The starting design was a helical minibinder of 92 residues, set against a DUF177 domain-containing protein from Alloprevotella. All structures and binding outcomes here were computed predictions, and none was measured.

Target sequence: MANLENLQIDLKRATAANESFDLSLDDHFFQQLEQEEISGGSIRVKCSIKQFTEDTFQLNFDIAGEVEVLCDRCLDAVRLPVAIRDHCFVSYGEENENLEIKCISPSERIYDLSWDIYELIETSLPIERKHPQGLCNEDMLGRFQIENEE

Starting design: MSREQIRRKIRKLLPDFNAILKILKDLKKDLEKYFEEKYGLNAKNYPFSDILKIVLKTDNKDKQEVVKEFFEYNDELFKIRQKINKLKIQLQ

Structure prediction before any mutation:
Amino acid sequence: MANLENLQIDLKRATAANESFDLSLDDHFFQQLEQEEISGGSIRVKCSIKQFTEDTFQLNFDIAGEVEVLCDRCLDAVRLPVAIRDHCFVSYGEENENLEIKCISPSERIYDLSWDIYELIETSLPIERKHPQGLCNEDMLGRFQIENEE
Amino acid sequence: MSREQIRRKIRKLLPDFNAILKILKDLKKDLEKYFEEKYGLNAKNYPFSDILKIVLKTDNKDKQEVVKEFFEYNDELFKIRQKINKLKIQLQ
């Protein structure tokens, strides 16, 4: 439960107060989410919120640190750096299934930043998740087929 | 496609991806535990690829089948990863 309260914000109130958020997130953040890819990390998140239209907000993120994922080649843990400066849009609206922008119900006055942060991190990870210096054993990704070729 | 539409497509692939990854993690733990118990060694000191090779050569038919399942699920994970990667390229 620890980090979810810090990530739940009232977008309208925060925008009116010109608030920004500076958060330190650890292993617990990743372990509380229903996902298996990122097992932990240590990241600093800065978020500022701008009203884009009456019902649409722009969330600006600056995320830096490291995360722990499984290496694509050996399935042992690997820590990867994260450095992201990006944004997303959120619109309050009545079930207006606008597929091009994220929409949430007006009855949900509190917005949870957790999945935005996770998605920005996950999509920023390298297409191949390898140990930084090729330290993993490539034989596992080659499996028995590659060993037989030579 | 907009950035949100691409993210929705990736999001739709995540349930299967996460389910397979959970299975792989469980199979890996099972094989590591067997390796440690059989050889009296600490699995953390060995690349998992070495553990797979050793367990595949053991006389334990059930654990050989676990290794086979691991490779089968790893192939499935790789296929989903490739779909996700094609979408990530469009997102950038």
């Amino acid at each position: 439960m620890a980090n979810l309260e810090n990530l739940q914000i009232d977008l309208k109130r925060a925008t009116a107060a010109n608030e920004s958020f500076d958060l330190s997130l650890d292993d617990h953040f990743f372990q509380q989410l229903e996902q298996e890819e990122i097992s932990g990390g240590s990241i600093r998140v800065k978020c500022s919120i701008k009203q884009f239209t009456e019902d649409t907000f722009q969330l600006n993120f600056d995320i830096a640190g490291e995360v722990e994922v499984l290496c694509d080649r050996c399935l042992d843990a690997v820590r990867l750096p994260v450095a992201i400066r990006d944004h997303c849009f959120v619109s309050y609206g009545e079930e207006n299934e606008n597929l091009e922008i994220k929409c949430i119900s007006p009855s949900e006055r509190i917005y949870d930043l957790s999945w935005d942060i996770y998605e920005l991190i996950e999509t920023s990870l390298p297409i191949e998740r390898k140990h930084p210096q090729g330290l993993c054993n490539e034989d596992m990704l080659g499996r028995f087929q590659i060993e037989n070729e030579e | 496609m907009s950035r949100e539409q691409i993210r929705r497509k990736i999001r739709k692939l995540l349930p299967d991806f996460n389910a397979i990854l959970k299975i792989l993690k469980d199979l890996k733990k099972d094989l590591e535990k067997y390796f440690e118990e059989k050889y009296g060694l600490n699995a953390k000191n060995y690349p998992f690829s070495d553990i797979l090779k050793i367990v595949l050569k053991t006389d334990n038919k059930d654990k050989q089948e676990v290794v086979k399942e691991f490779f089968e699920y790893n192939d499935e994970l790789f296929k989903i990863r490739q779909k996700i990667n094609k979408l990530k390229i469009q997102l950038q």

The binder's first helix ran along an acidic surface, where its Arg3, Arg11, Lys25 and Lys28 formed salt bridges with target Asp86, Glu119, Glu36 and Asp76, respectively. The second helix lay against target Asn137, Met140 and Phe144. On the third, Arg81 paired with target Glu37 and Asp72, and Lys88 with target Glu122.

## Mutant 1: R11K and F48Y

With R11K and F48Y, the target was predicted to be held more weakly, so the starting design stayed. Lys11 kept the salt bridge to target Glu119 and added packing against Trp115, but nearby binder residues Glu4 and Arg8 lost contact with target Glu100 and Leu99. Position 48 was peripheral with either ring, and neither mutation could be singled out.

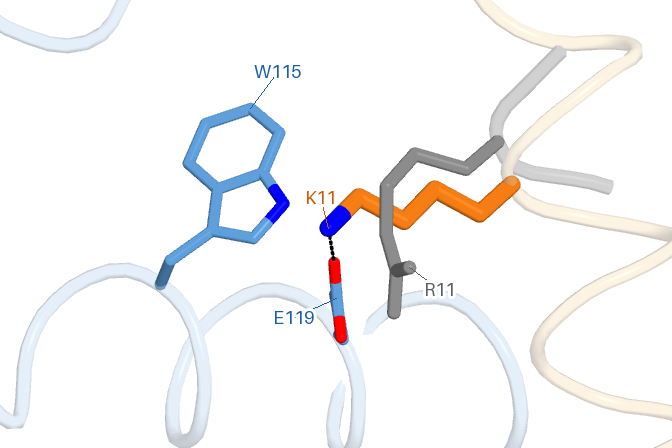
R11K, with the old side chain in gray, the new one in orange, and target Trp115 and Glu119 in blue. Throughout, dashed lines are the polar contacts of just the one model drawn; the text counts only contacts that most of the models share.

## Mutant 2: R7H and N18R

For the R7H and N18R mutant, computed binding was far worse, and the binder could not be placed reliably. Arg7 had only grazed the target, whereas Asn18 had hydrogen-bonded to the backbone of target Glu36. A long arginine may have fitted poorly against that loop.

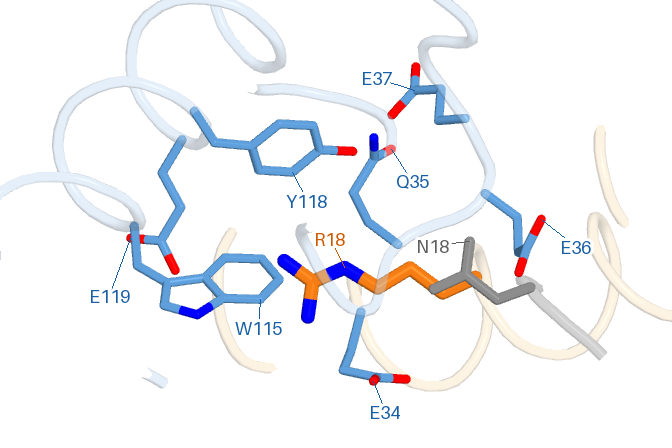
N18R beside target Gln35, Glu36 and Glu37.

## Mutant 3: K53I and F71M

Compared with the starting design, K53I with F71M ranked about equally for predicted binding and was not kept. Ile53 reached target Arg143 and Glu147, where the lysine had made no lasting contact. Met71 preserved the packing on target Phe144 and added Leu141. The extra contacts brought no evident advantage.

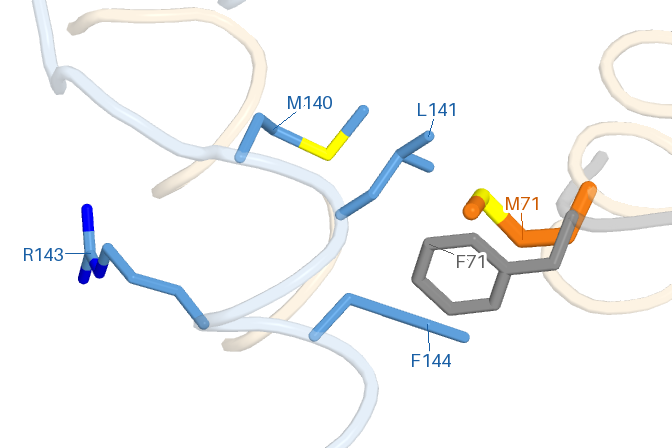
F71M with target Leu141 and Phe144.

## Mutant 4: R8L and F70S

The modelled interface after R8L and F70S was about as stable as before, and the starting design remained. Leu8 gave up arginine's hydrogen bond to the backbone of target Leu99, and the small Ser70 scarcely reached target Leu75. New contacts elsewhere, including binder Ile10 against target Thr123, may have compensated.

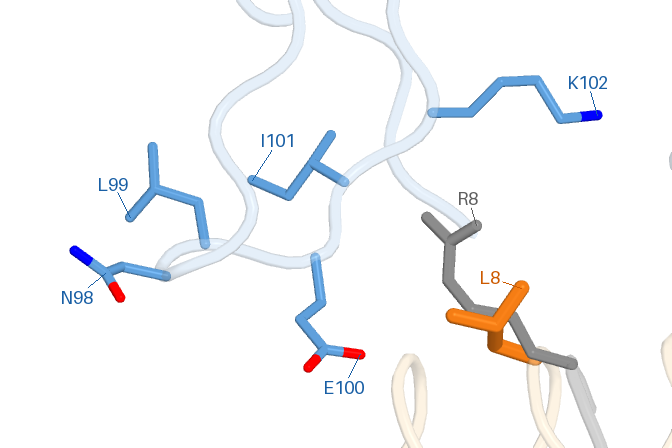
R8L beside the target loop from Asn98 to Lys102.

## Mutant 5: L24R and S49M

When L24R and S49M were introduced, predicted binding improved, making this the best design so far. On the second helix, Ser49 had touched target Asn137 and Met140; Met49 lay instead against target Cys74 and Leu75. Binder Phe48 also settled onto that leucine, and binder Pro47 onto target Asn137. A longer nonpolar side chain plausibly suited this hydrophobic patch. Position 24 stayed at the margin, though its contribution was not isolated.

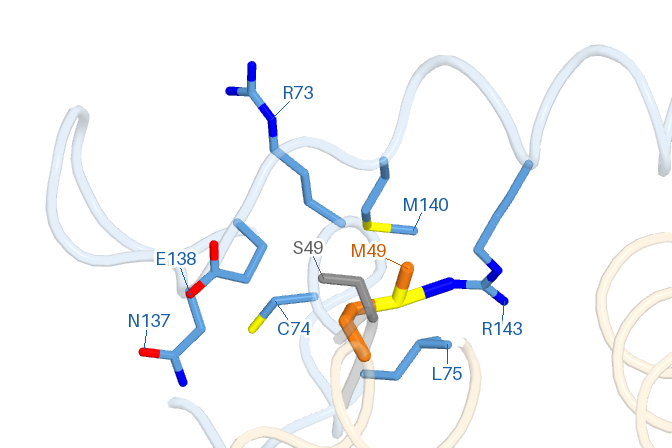
S49M among target Cys74, Leu75, Asn137 and Met140.

## Mutant 6: E4M and K88Q

E4M with K88Q was expected to weaken the complex and was set aside. Glu4 had rested on target Glu100, Ile101 and Lys102, a loop that Met4 hardly reached. Gln88 still met target Thr123 but lost lysine's backbone hydrogen bond and packing with target Glu122. The binder also shifted, and either mutation could have been responsible.

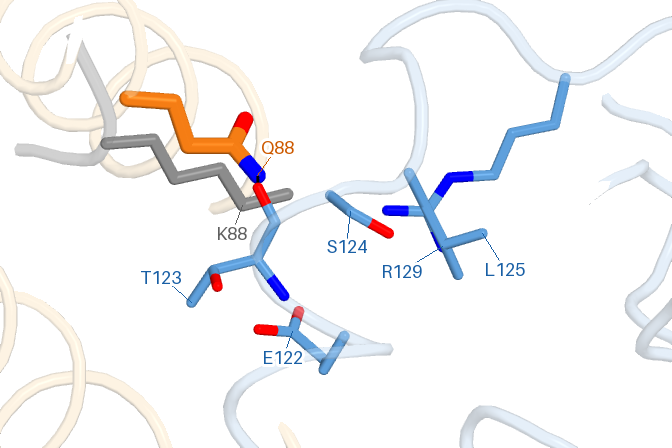
K88Q with target Glu122, Thr123 and Arg129.

## Mutant 7: R11D and K28Y

With R11D and K28Y, the predicted hold on the target was far weaker, and no dependable arrangement emerged. Lys28 had been marginal in the best design so far, but Arg11 had paired with target Glu119. Aspartate would put two negative charges together there, a likely source of repulsion.

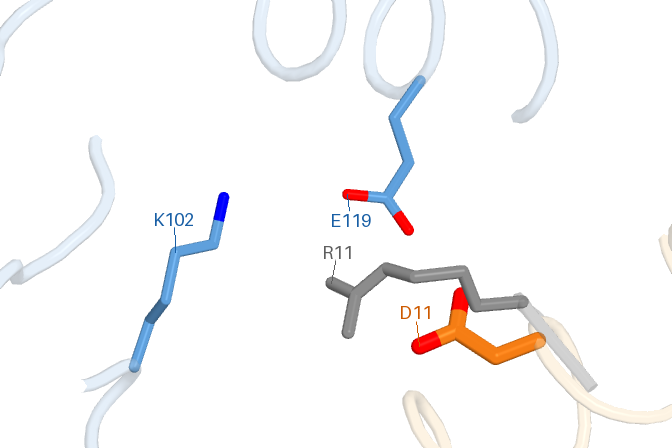
R11D laid onto the earlier design's pose, near target Lys102 and Glu119.

## Mutant 8: N18D and E72K

For N18D with E72K, the modelled interface bound far worse. Asp18 still touched target Gln35 but lost the hydrogen bond to the backbone of target Glu36. Aspartate lacks asparagine's hydrogen-bond donor and brings negative charge to an acidic loop, which may explain the loss. Binder position 72 made no consistent contact in either form.

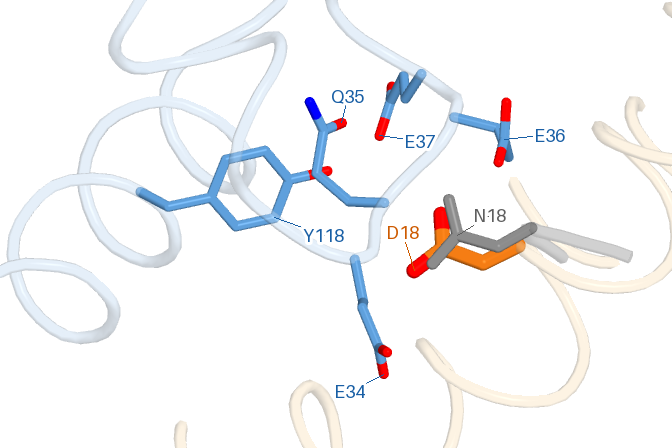
N18D beside the target loop from Glu34 to Glu37.

## Mutant 9: P47Q and D75E

Against the best design so far, P47Q with D75E ranked far lower for predicted binding. Gln47 largely lost proline's packing on target Asn137, and the binder moved, its Glu4 leaving target Ile101 and Lys102. Binder position 75 had no regular partner before or after. Proline's rigidity may have helped set the loop leading into the second helix.

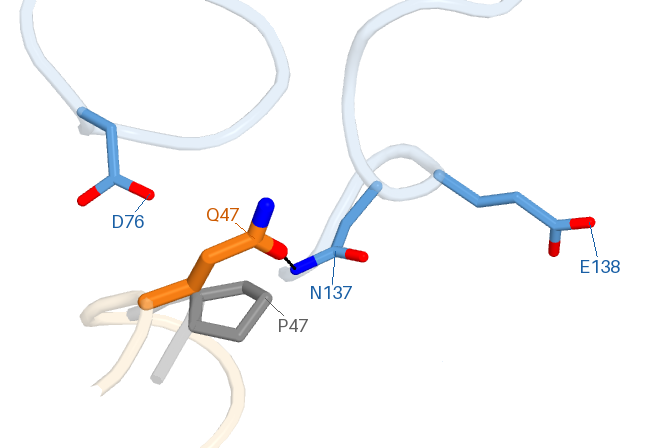
P47Q near target Asp76, Asn137 and Glu138.

## Mutant 10: R7W and K22Y

The interface after R7W and K22Y was predicted to be less stable. Trp7 packed against target Glu119, Leu120 and Thr123, where arginine had made little contact, and Tyr22 rested on target Glu36 as lysine had. However, binder Ser2, Glu4 and Pro47 each lost a contact, so local packing may have come at the expense of the wider fit.

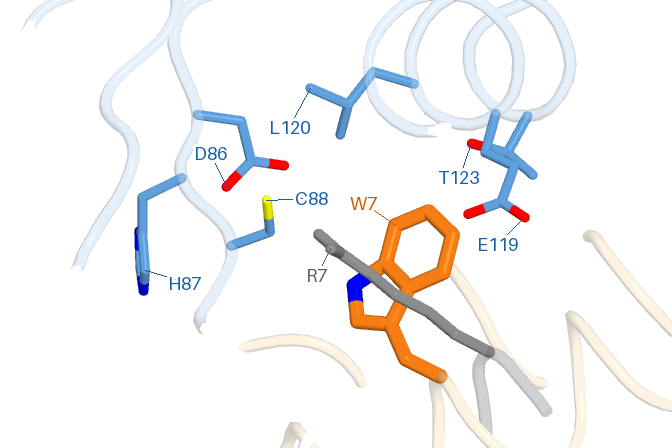
R7W with target Glu119, Leu120 and Thr123.

## Mutant 11: M49I and F78L

When M49I and F78L were introduced, computed binding weakened sharply. Ile49 only brushed target Cys74 and Leu141, losing methionine's packing on the Cys74 and Leu75 patch. Isoleucine is also nonpolar, but its shorter, branched shape may have lacked the reach. Neither side chain at binder position 78 engaged the target steadily.

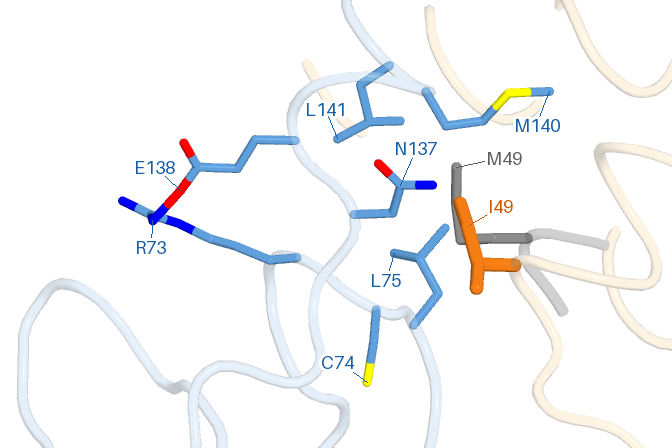
M49I near target Cys74, Leu75 and Leu141.

## Mutant 12: L21K and P47T

L21K with P47T was expected to weaken the complex greatly, and the binder's placement became uncertain. Leu21 had packed against target Glu36 and Glu37, and Pro47 against target Asn137. Lysine might seem suited to those acids, but any attraction was perhaps outweighed by lost leucine packing or a looser binder loop.

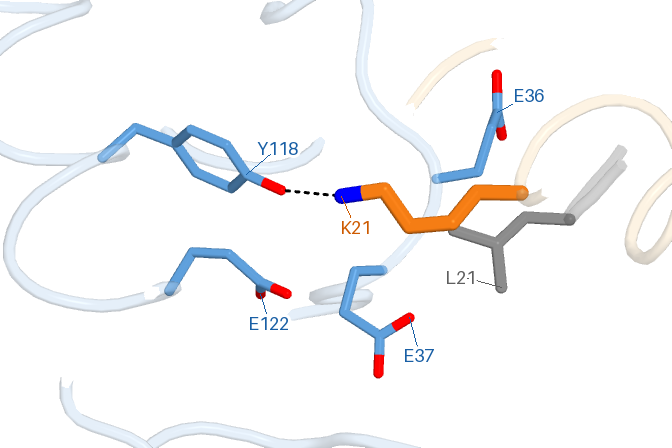
L21K with target Glu36, Glu37 and Tyr118.

## Mutant 13: F78L and K88I

With F78L and K88I, the target was predicted to be held more tightly, and both were carried forward. Ile88 retained packing on target Thr123, gave up the contacts with target Glu122, and removed a positive charge near target Arg129. Binder Arg8 also gained contacts with target Leu99 and Ile101, while Leu78 still had no steady partner.

Relief of repulsion may have helped, but glutamine had also removed that charge in mutant 6, so isoleucine's nonpolar surface or the accompanying mutations probably mattered. F78L's presence here also pointed to M49I as the likelier problem in mutant 11.

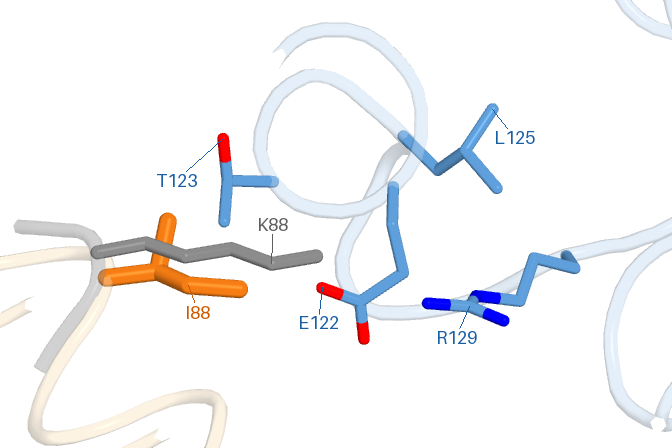
K88I beside target Glu122, Thr123 and Arg129.

## Mutant 14: I10T and R81L

For I10T with R81L, predicted binding was far worse, with no trustworthy bound structure. Ile10 had been peripheral, while Arg81 had formed a salt bridge with target Asp72 despite lying against target Arg129. Leucine could not replace that bridge, which may have been worth more than the nearby repulsion cost.

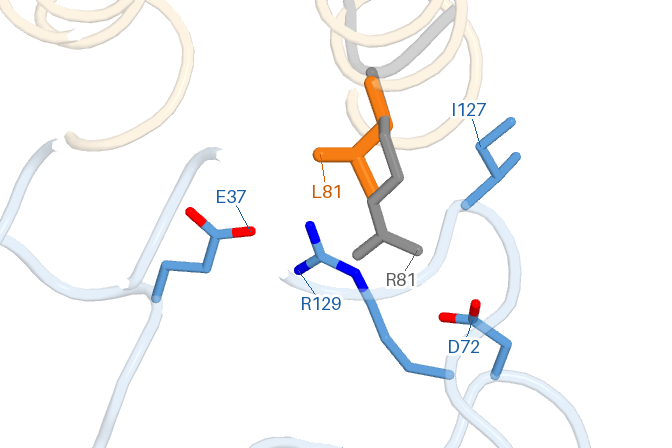
R81L laid onto the earlier design's pose, near target Asp72 and Arg129.

## Mutant 15: R7Y and P47N

Compared with the best design so far, R7Y with P47N ranked far lower for computed binding and could not be positioned with confidence. By this stage Arg7 had a salt bridge to target Asp86 and a hydrogen bond to target Thr123, and Pro47 lay on target Asn137 and Met140. Losing either the charge or the rigid ring could have hurt.

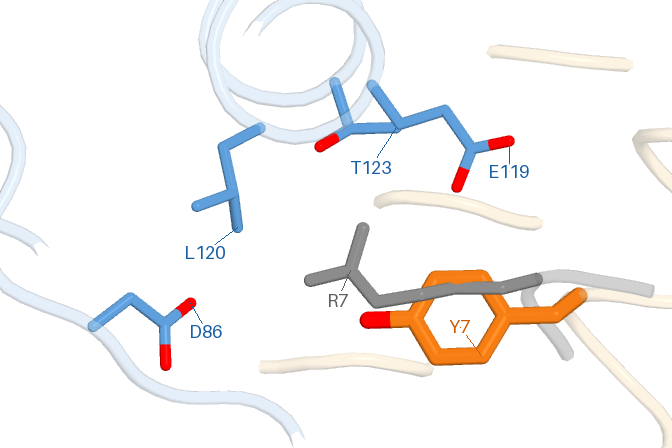
R7Y laid onto the earlier design's pose, near target Asp86 and Thr123.

## Mutant 16: R3K and R24L

The modelled interface after R3K and R24L was less stable. Lys3 kept the charge but lost the salt bridge to target Asp86, and the restored Leu24 packed on target Leu75. The binder shifted, gaining contacts at target Glu36 and Glu37 while its Pro47 left target Asn137. These mixed changes did not clearly explain the result.

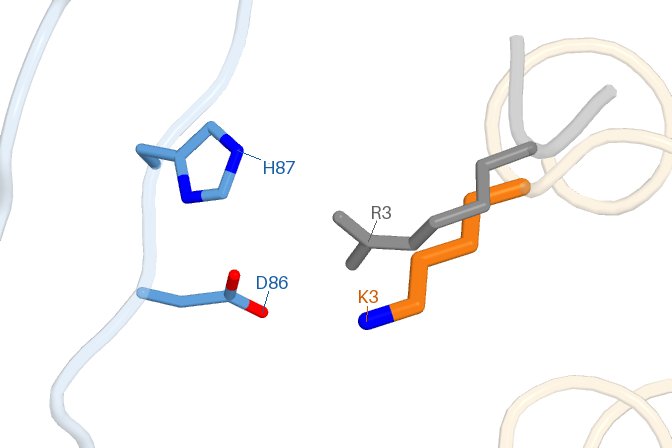
R3K with target Asp86 and His87.

## Mutant 17: M49S and E69K

When M49S and E69K were introduced, predicted binding fell steeply. Ser49 hydrogen-bonded to target Asp76 and touched target Met140, but methionine's packing on target Cys74 was gone. Binder position 69 had no lasting contact either way. The polar bonds seemed a poor substitute for methionine, although an indirect effect of E69K remained possible.

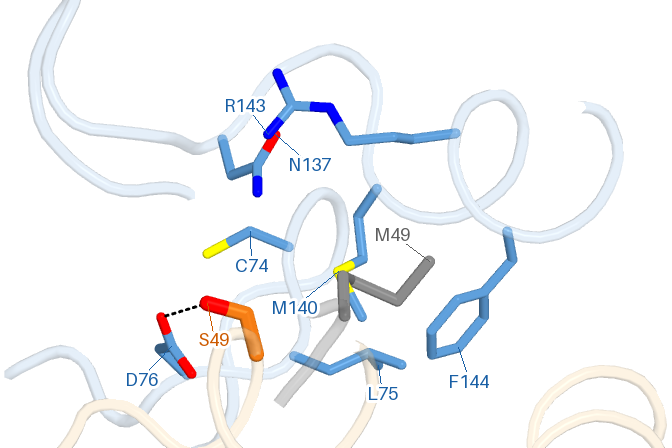
M49S among target Cys74, Asp76 and Met140.

## Mutant 18: R3H and L14R

R3H with L14R was expected to strengthen the complex, and both were kept. Leu14 had only skimmed target Glu122, whereas Arg14 formed salt bridges with target Glu119 and Glu122 and lay against target Trp115. Binder Asn18 added a hydrogen bond to the backbone of target Glu34. Arginine's long, flat, charged side chain suits a site with two acids and an aromatic ring, which probably outweighed His3 losing the bridge to target Asp86.

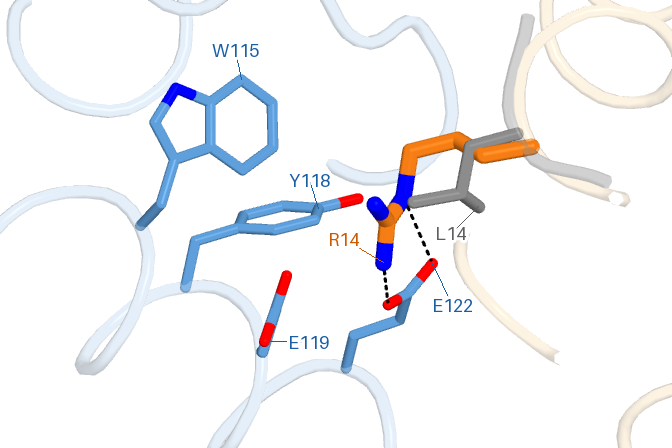
L14R with target Trp115, Glu119 and Glu122.

## The resulting design

Mutant 18 was the best overall, with predicted binding far better than the start and a confidently modelled interface. It carried R3H, L14R, L24R, S49M, F78L and K88I.

Final design: MSHEQIRRKIRKLRPDFNAILKIRKDLKKDLEKYFEEKYGLNAKNYPFMDILKIVLKTDNKDKQEVVKEFFEYNDELLKIRQKINKLIIQLQ

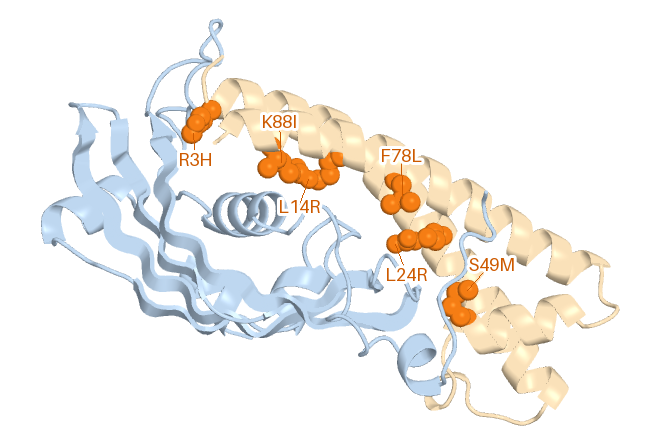
The whole final complex, with the target in pale blue, the binder in pale orange, and side chains that differ from the start as orange spheres.

Because mutations came in pairs, preferences at single positions remained inferences. The predictions favored positive binder side chains that reached particular target acids: Arg11 and Arg14 at the Glu119 and Glu122 patch, and Arg81 at Asp72. Along the target loop from Glu34 to Glu37, they favored a compact, neutral hydrogen-bond donor at binder position 18 and leucine packing at 21. Elsewhere they preferred a rigid proline at 47 against target Asn137, a long nonpolar methionine at 49 against target Cys74, and isoleucine at 88 against target Thr123.

They disfavored acids at binder positions 11 and 18, arginine at 18, rings at 7, shorter side chains at 49, and replacement of Pro47 or Arg81. Added contacts alone did not reliably improve predicted binding, especially when established ones were lost elsewhere.